Researcher: The target is a DUF3791 domain-containing protein from Bacteroidales: MDLEINDKNLYLLLPGKVSRMVQIYSHEYNIPIIEALKRFYLSDTYKKLADETTKLWHYGAVALYQEFIDELKNKENENGNK

The starting antibody Fv, numbered sequentially along each chain, is: VH: QVQLVQSGAEVKKPGASVKVSCKASGYTFTGYTLSWVRQAPGQGLEWMGVINGGGSTVYAQKLQGRVTMTTDTSTSTAYMELRSLRSDDTAVYYCARDGGYGFDVWGQGTTVTVSS VL: DIQMTQSPSSLSASVGDRVTITCRASEDIYDDLSWYQQKPGKAPKLLIYAADSLETGVPSRFSGSGSGTDFTLTISSLQPEDFATYYCQQEYRGVTFGQGTKLEIK

Predicted structure:
Amino acid sequence: MDLEINDKNLYLLLPGKVSRMVQIYSHEYNIPIIEALKRFYLSDTYKKLADETTKLWHYGAVALYQEFIDELKNKENENGNK
Amino acid sequence: QVQLVQSGAEVKKPGASVKVSCKASGYTFTGYTLSWVRQAPGQGLEWMGVINGGGSTVYAQKLQGRVTMTTDTSTSTAYMELRSLRSDDTAVYYCARDGGYGFDVWGQGTTVTVSS
Amino acid sequence: DIQMTQSPSSLSASVGDRVTITCRASEDIYDDLSWYQQKPGKAPKLLIYAADSLETGVPSRFSGSGSGTDFTLTISSLQPEDFATYYCQQEYRGVTFGQGTKLEIK
Repeated sequence: MDLEINDKNLYLLLPGKVSRMVQIYSHEYNIPIIEALKRFYLSDTYKKLADETTKLWHYGAVALYQEFIDELKNKENENGNK
Repeated sequence: QVQLVQSGAEVKKPGASVKVSCKASGYTFTGYTLSWVRQAPGQGLEWMGVINGGGSTVYAQKLQGRVTMTTDTSTSTAYMELRSLRSDDTAVYYCARDGGYGFDVWGQGTTVTVSS
Repeated sequence: DIQMTQSPSSLSASVGDRVTITCRASEDIYDDLSWYQQKPGKAPKLLIYAADSLETGVPSRFSGSGSGTDFTLTISSLQPEDFATYYCQQEYRGVTFGQGTKLEIK
């Protein structure tokens, strides 16, 4: 995924909500920070964050983290009941 | 030096509108969200809404329909317009920067007085 | 909306006292709580973010604790310059401030 940084998405990428959320994910799941960032950008949670009609962009980093982890758990349940 | 400088005091009549400016300096303007917070005399802080670097907004439900927040990225300036003013809109209006670690930088405040 | 309730509304204390101010959220906000100090005629000043993280330049006598719904701001040894009103604020979902706690120095 190519990330184009511009004035319209810069607020998603600077050390704030996304940075804090990705750091929590990286630490709790023992995933390198760059890989954690990549997994987040491929998620439906990021698509909702980037879709300004969802209003998710005004949620705190912990709320975003919970959305993302809930997505991961739901996808685990849907894809593999093993 | 990170700084938010707001426009000067305003006196308005009921039914009018007011537009307050907040000029940012010392940081990448579009990299933070900017909230507006007001404080009526002797009262607590009331969050009014937030605008992001892409120009999208979320407003407090009480103010939905009466408030418009905009930015001009070429001048690093945010604006808050409150319409259909009432006497209970008399307050000090603040802009505040948020990068996800609390509101770390505040403007000096703009006093808006609504009186007949 | 998430409601934030501070206690007490006001208190008086002496220099050197340990002061505790509490804040309760109407629902789980995890650790997404900040504390602000406001002196008369001035903008609020951030003291603590993420429930317990001290903002740069804030004296170490200030500390925060709690998670979930119950949070505490503590001033370990009150100084004369700590006379102010203190606000808690959540930003877990949206932004809500507590009503404020006015701290008066005896």

Modeller: Every structure and binding effect here is computed, and none is measured.

Researcher: The first design has heavy V58Y and Y101H. Heavy Val58 lies against target Lys55, Trp57 and His58, and heavy Tyr101 against target Gly16 and Arg20. What happens?

Modeller: It is predicted to bind worse, with no reliable binding geometry. Tyrosine may crowd the valine's niche, though either substitution could be responsible.

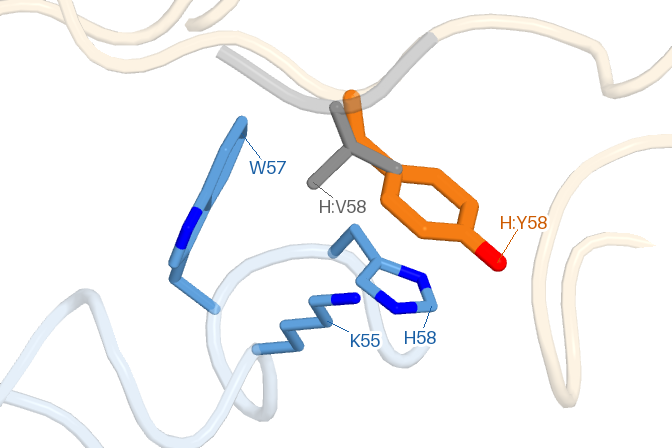
Heavy V58Y beside target Lys55, Trp57 and His58, with old side chains gray, new ones orange and target residues blue. In every panel, a dashed line is a polar contact in that particular model; the text counts only contacts that most of the models share.

Researcher: And heavy N52I and G53M with light D32F and A50Q? Heavy Asn52 hydrogen-bonds to target Tyr11 and touches Trp57; heavy Gly53 grazes target Asp7 and Tyr11. Light Asp32 salt-bridges target Arg20 and touches Val62; light Ala50 brushes that arginine.

Modeller: A large predicted loss, and the pose is uncertain. Replacing polar partners with hydrophobic groups may be the cost.

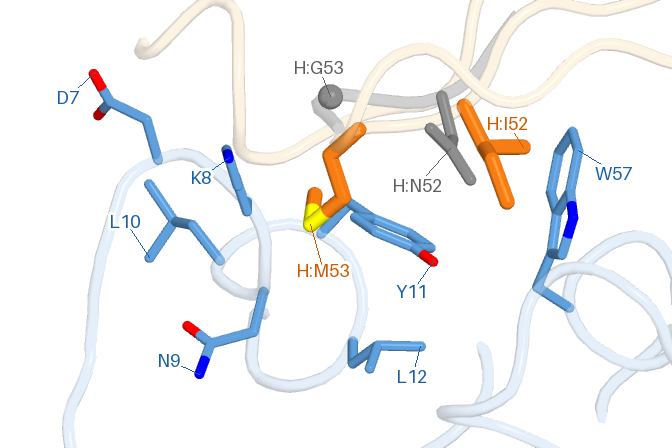
Heavy N52I and G53M, overlaid on the parent's pose, near target Tyr11 and Trp57.

Researcher: What about heavy N52D and light D32N, at those same Tyr11 and Arg20 contacts on the target?

Modeller: That ranks far lower, without a dependable pose. Shapes hardly change, so charge is the likely issue: asparagine cannot form a salt bridge, and the new aspartate sits near aromatic rings.

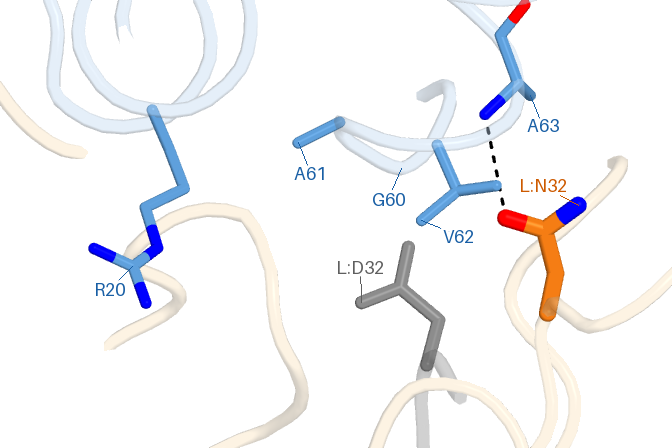
Light D32N near target Arg20 and Val62.

Researcher: Take heavy G53T, T57P and Y101S with light D31T. Beyond the contacts already described, heavy Thr57 makes a backbone hydrogen bond to target Lys55, and light Asp31 salt-bridges target Arg20.

Modeller: It scores below the parent, and its placement is unclear. Proline constrains the backbone and threonine lacks aspartate's charge; either might matter.

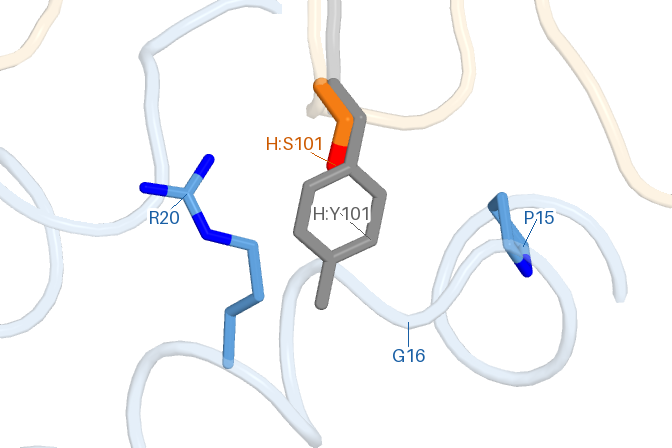
Heavy Y101S near target Gly16 and Arg20.

Researcher: How about heavy G54R and light R93K? Heavy Gly54 skims target Asp7, Lys8, Tyr11 and Glu52; light Arg93 rests against target Tyr59.

Modeller: This is predicted to bind better and becomes the parent. Heavy Arg54 salt-bridges target Glu52, and light Lys93 touches target Tyr59 and Ala63. Heavy Gly100 gains a backbone hydrogen bond to target Arg20, while heavy Asn52 leaves target Tyr11. The new charge pair plausibly helps, but the substitutions come together.

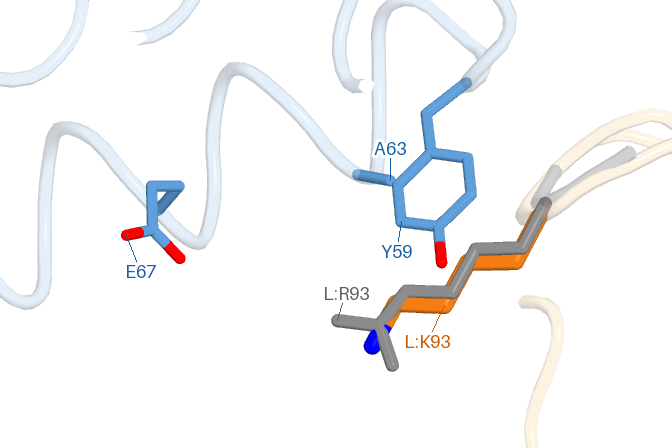
Light R93K near target Tyr59, Ala63 and Glu67.

Researcher: Next, heavy S56L with light D32N. Heavy Ser56 hydrogen-bonds to target Glu52 and touches Trp57; light Asp32 still pairs with target Arg20.

Modeller: It ranks far lower, with no trustworthy pose. Both charged target residues would lose a partner, which may explain it.

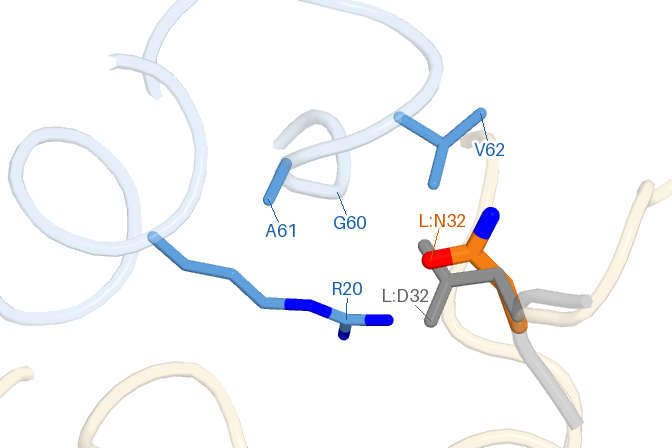
Light D32N beside target Arg20 and Val62.

Researcher: And light D32Y with Y92N? Light Tyr92, in CDR-L3, lies against target Val62 and Ala63 and shares a backbone hydrogen bond with Gly60.

Modeller: A predicted loss, leaving the geometry unresolved. It removes an acid beside target Arg20 and puts a small amide against a nonpolar patch, both plausible costs.

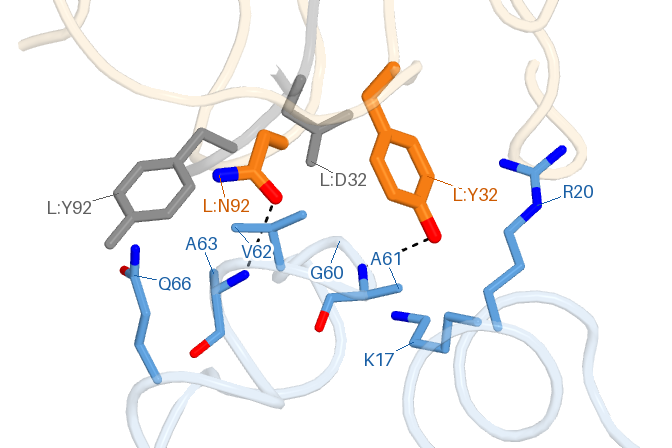
Light Y92N and D32Y near target Arg20, Val62 and Ala63.

Researcher: Suppose light Y92I comes with heavy Y101D, whose tyrosine now touches only target Arg20?

Modeller: The pair is predicted to be harmful. Aspartate could complement arginine, while branched isoleucine may fit poorly where a flat ring lay, but the pose is too uncertain to tell.

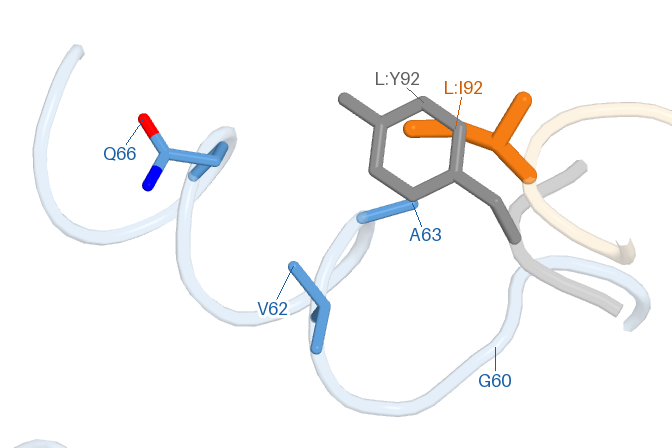
Light Y92I near target Gly60, Val62 and Ala63.

Researcher: What of light Y92W and G94P? Light Gly94 only grazes target His58 and Tyr59.

Modeller: That scores below the parent, with no settled pose. A larger ring or a stiffer loop might disturb the backbone bond to target Gly60.

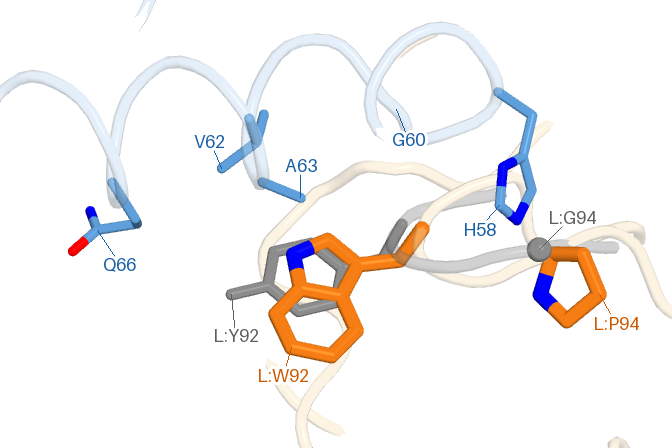
Light Y92W and G94P near target His58, Gly60 and Val62.

Researcher: Then light Y92G and K93V, whose old side chains cover target Val62, Ala63 and Tyr59?

Modeller: Predicted binding is worse. Light Gly92 keeps the backbone bond to target Gly60 but loses the packing, light Val93 makes no lasting contact, and light Tyr30 leaves target Gln66. The backbone bond alone seems insufficient.

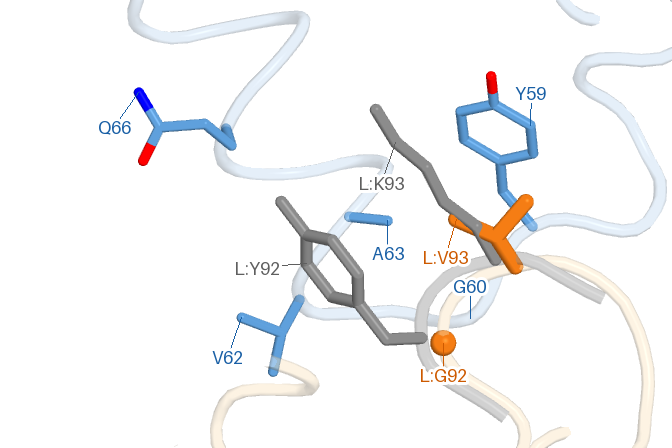
Light Y92G and K93V near target Tyr59, Val62 and Ala63.

Researcher: And light D32G with K93W, replacing partners of target Arg20 and Tyr59?

Modeller: The predicted loss is large and the placement doubtful. Glycine cannot supply the salt bridge, and tryptophan may be too bulky for the lysine's space.

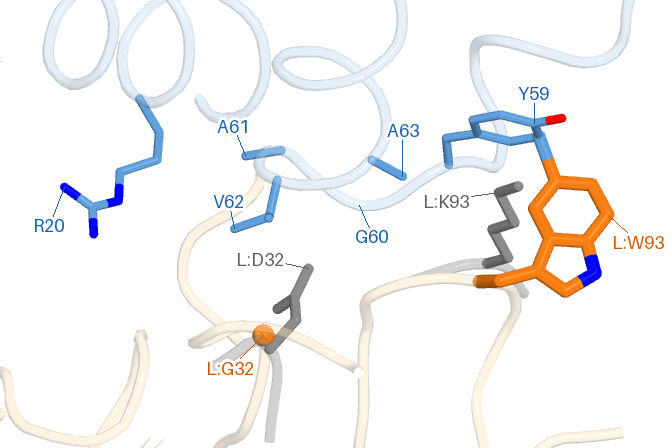
Light K93W and D32G near target Arg20, Tyr59 and Ala63.

Researcher: How do light D32E and Y92L fare, at the contacts with target Arg20, Val62 and Ala63?

Modeller: They rank lower, without a reliable pose. Glutamate keeps the charge, so its extra length or the missing tyrosine ring may be the trouble.

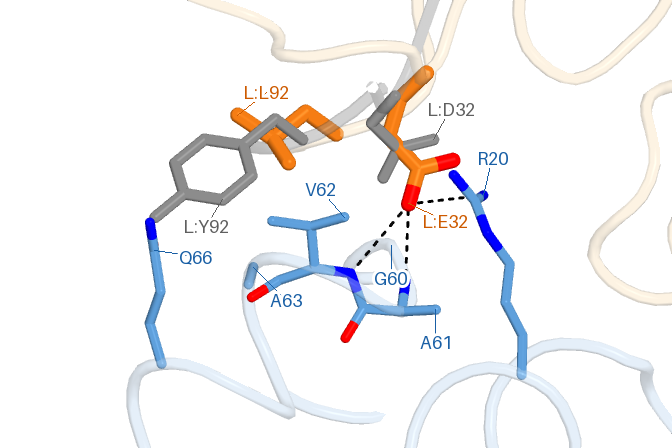
Light D32E and Y92L near target Arg20, Val62 and Ala63.

Researcher: Consider heavy V58F with light D31P, E91D and G94P. Heavy Val58 touches target Trp57 and His58, light Asp31 pairs with target Arg20, and light Glu91 bonds backbone to backbone with target Gly60.

Modeller: It is predicted to bind far worse, and no pose is convincing. The prolines could distort the light loops, or phenylalanine could crowd target Trp57.

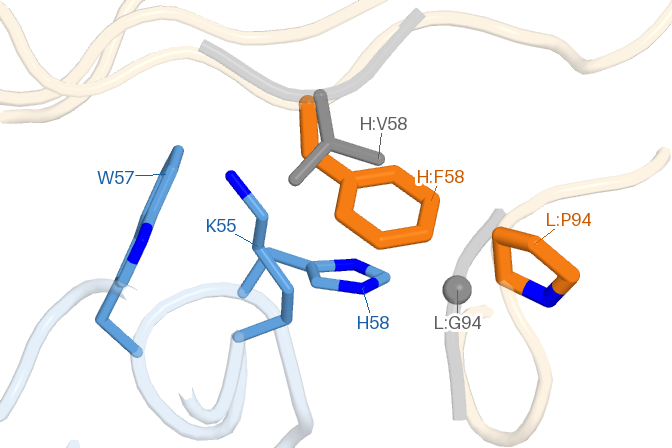
Heavy V58F and light G94P, overlaid on the parent's pose, near target Trp57 and His58.

Researcher: What about heavy T57K with light D32N, at the backbone bond to target Lys55 and the bridge to Arg20?

Modeller: It scores far below the parent, its geometry uncertain. Every design with light D32N fares this badly, implicating the lost charge, though that substitution never appears alone.

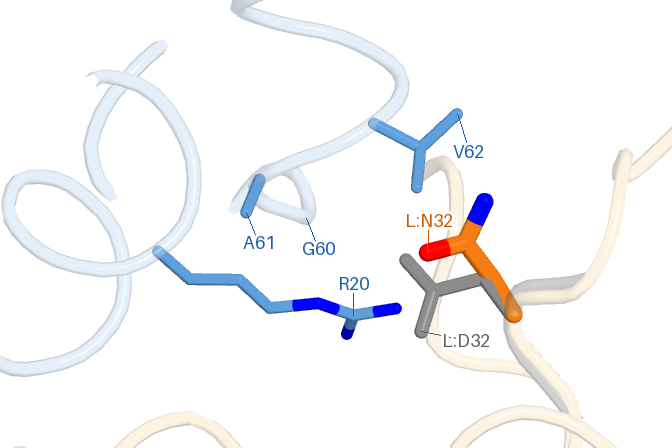
Light D32N, overlaid on the parent's pose, near target Arg20 and Val62.

Researcher: Now heavy G31Q, T33Q and G100L with light D31N. Heavy Gly31 brushes target Pro15 and Gly16, and heavy Thr33 touches target Trp57. The heavy Gly100 backbone and light Asp31 both engage target Arg20.

Modeller: A predicted gain makes this the parent. Heavy Gln31 hydrogen-bonds to target Leu12's backbone, and heavy Gln33 to target Lys17 while still touching Trp57. Heavy Leu100 keeps the backbone bond and covers target Gly16. These additions apparently outweigh losing the salt bridges from light positions 31 and 32, and heavy Gly99's backbone bond to target Lys17.

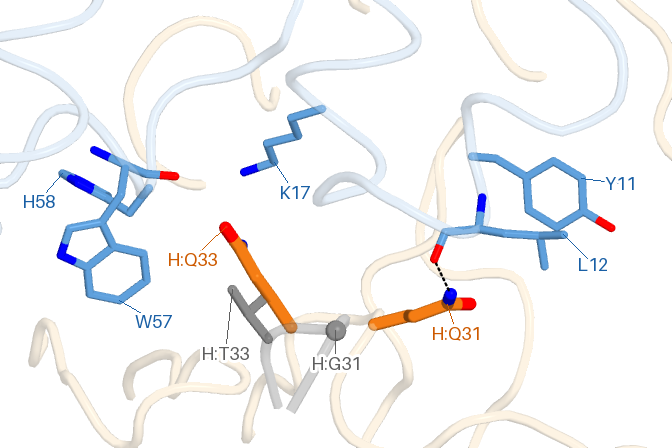
Heavy T33Q and G31Q near target Leu12, Lys17 and Trp57.

Researcher: And heavy Y101D with light V95T? Heavy Tyr101 leans on target Arg20; light Val95 has no stable contact.

Modeller: The pair is predicted to be helpful and is carried forward. Heavy Asp101 salt-bridges target Arg20, while light Thr95 stays uninvolved. Heavy Leu100 adds packing against target Lys17 and Arg20, and light Tyr30 hydrogen-bonds to target Gln66. The backbone bonds of heavy Thr57 and light Glu91 go, as does light Asp32's contact with target Val62. Restoring an acidic partner for the arginine probably helps; the earlier Y101D design had a different parent and also replaced light Tyr92.

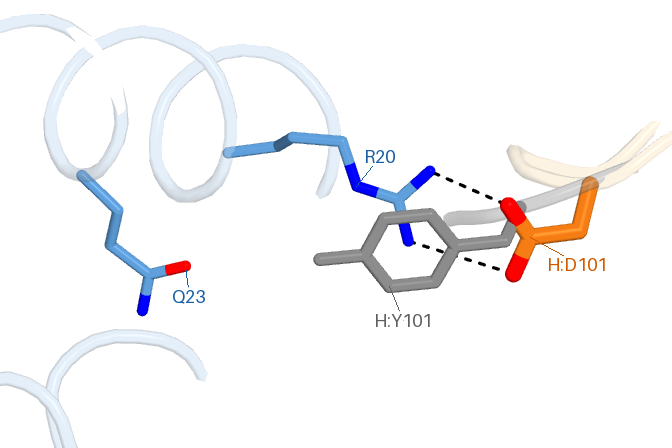
Heavy Y101D near target Arg20 and Gln23.

Researcher: What of heavy L100Q and light Y92L? Heavy Leu100 spans target Gly16, Lys17 and Arg20; light Tyr92 still covers target Val62 and Ala63.

Modeller: It ranks far lower. Light Leu92 keeps the tyrosine's contacts, but heavy Gln100 loses target Lys17 and the backbone bond to Arg20, and light Tyr30 loses its hydrogen bond. Leucine may better suit the nonpolar stems of those basic residues, though the missing ring could also count.

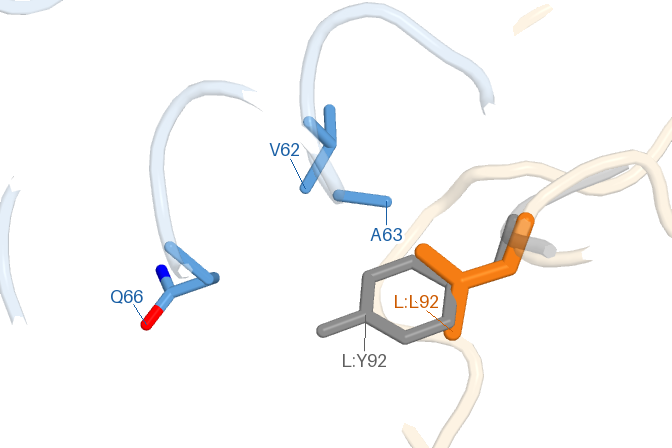
Light Y92L near target Val62, Ala63 and Gln66.

Researcher: And heavy Q33W with T57I? Heavy Gln33 hydrogen-bonds to target Lys17 and touches Trp57, which heavy Thr57 only grazes.

Modeller: Predicted binding is far worse. Heavy Trp33 lies against target Lys17, Trp57 and His58 but lacks the hydrogen bond, and heavy Ile57 remains peripheral. Light Glu91 regains its backbone bond, while light Tyr30 loses its bond to target Gln66. Extra bulk seemingly cannot replace the polar contacts.

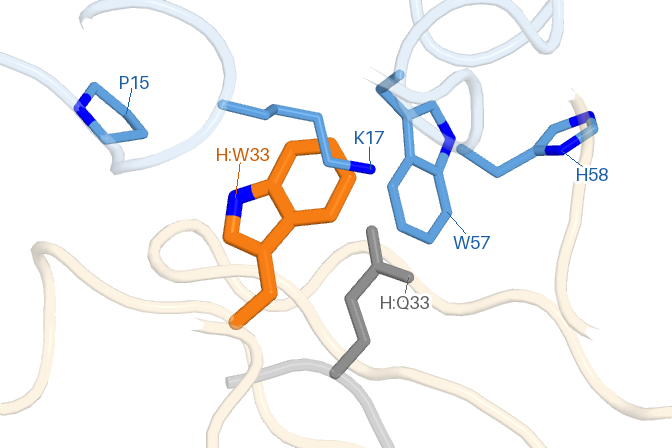
Heavy Q33W near target Lys17, Trp57 and His58.

Researcher: Which design is best overall?

Modeller: The one with heavy G31Q, T33Q, G54R, G100L and Y101D plus light D31N, R93K and V95T. It ranks far above the start, with a moderately confident predicted interface: VH: QVQLVQSGAEVKKPGASVKVSCKASGYTFTQYQLSWVRQAPGQGLEWMGVINGRGSTVYAQKLQGRVTMTTDTSTSTAYMELRSLRSDDTAVYYCARDGLDGFDVWGQGTTVTVSS VL: DIQMTQSPSSLSASVGDRVTITCRASEDIYNDLSWYQQKPGKAPKLLIYAADSLETGVPSRFSGSGSGTDFTLTISSLQPEDFATYYCQQEYKGTTFGQGTKLEIK

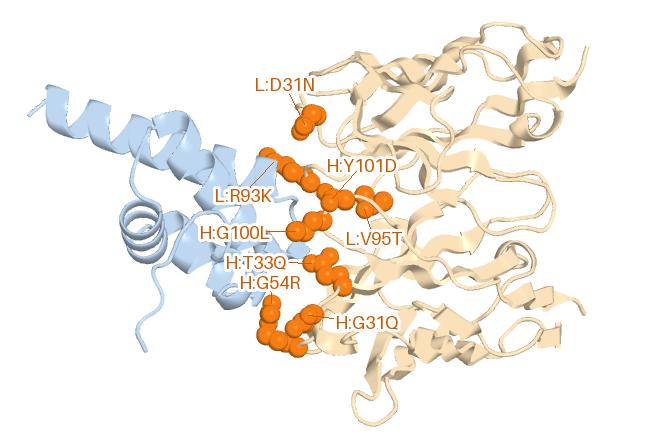
The final complex, with the target pale blue, the binder pale orange and changed side chains as orange spheres.

Researcher: What does this target want from a binder?

Modeller: The predictions favor complementary charges: an acid for target Arg20, here heavy Asp101, and heavy Arg54 with Ser56 for target Glu52. They favor heavy Gln33 to hydrogen-bond target Lys17, heavy Leu100 to pack beside it, and compact heavy Val50, Asn52 and Val58 around target Trp57. Light Tyr30, Tyr92 and Lys93 cover target Tyr59, Val62, Ala63 and Gln66.

They disfavor aromatics at heavy 33 or 58, prolines in the contacting loops, replacing light Tyr92, and replacing light Asp32 while it pairs with target Arg20. Because substitutions always come in groups, each single preference remains an inference.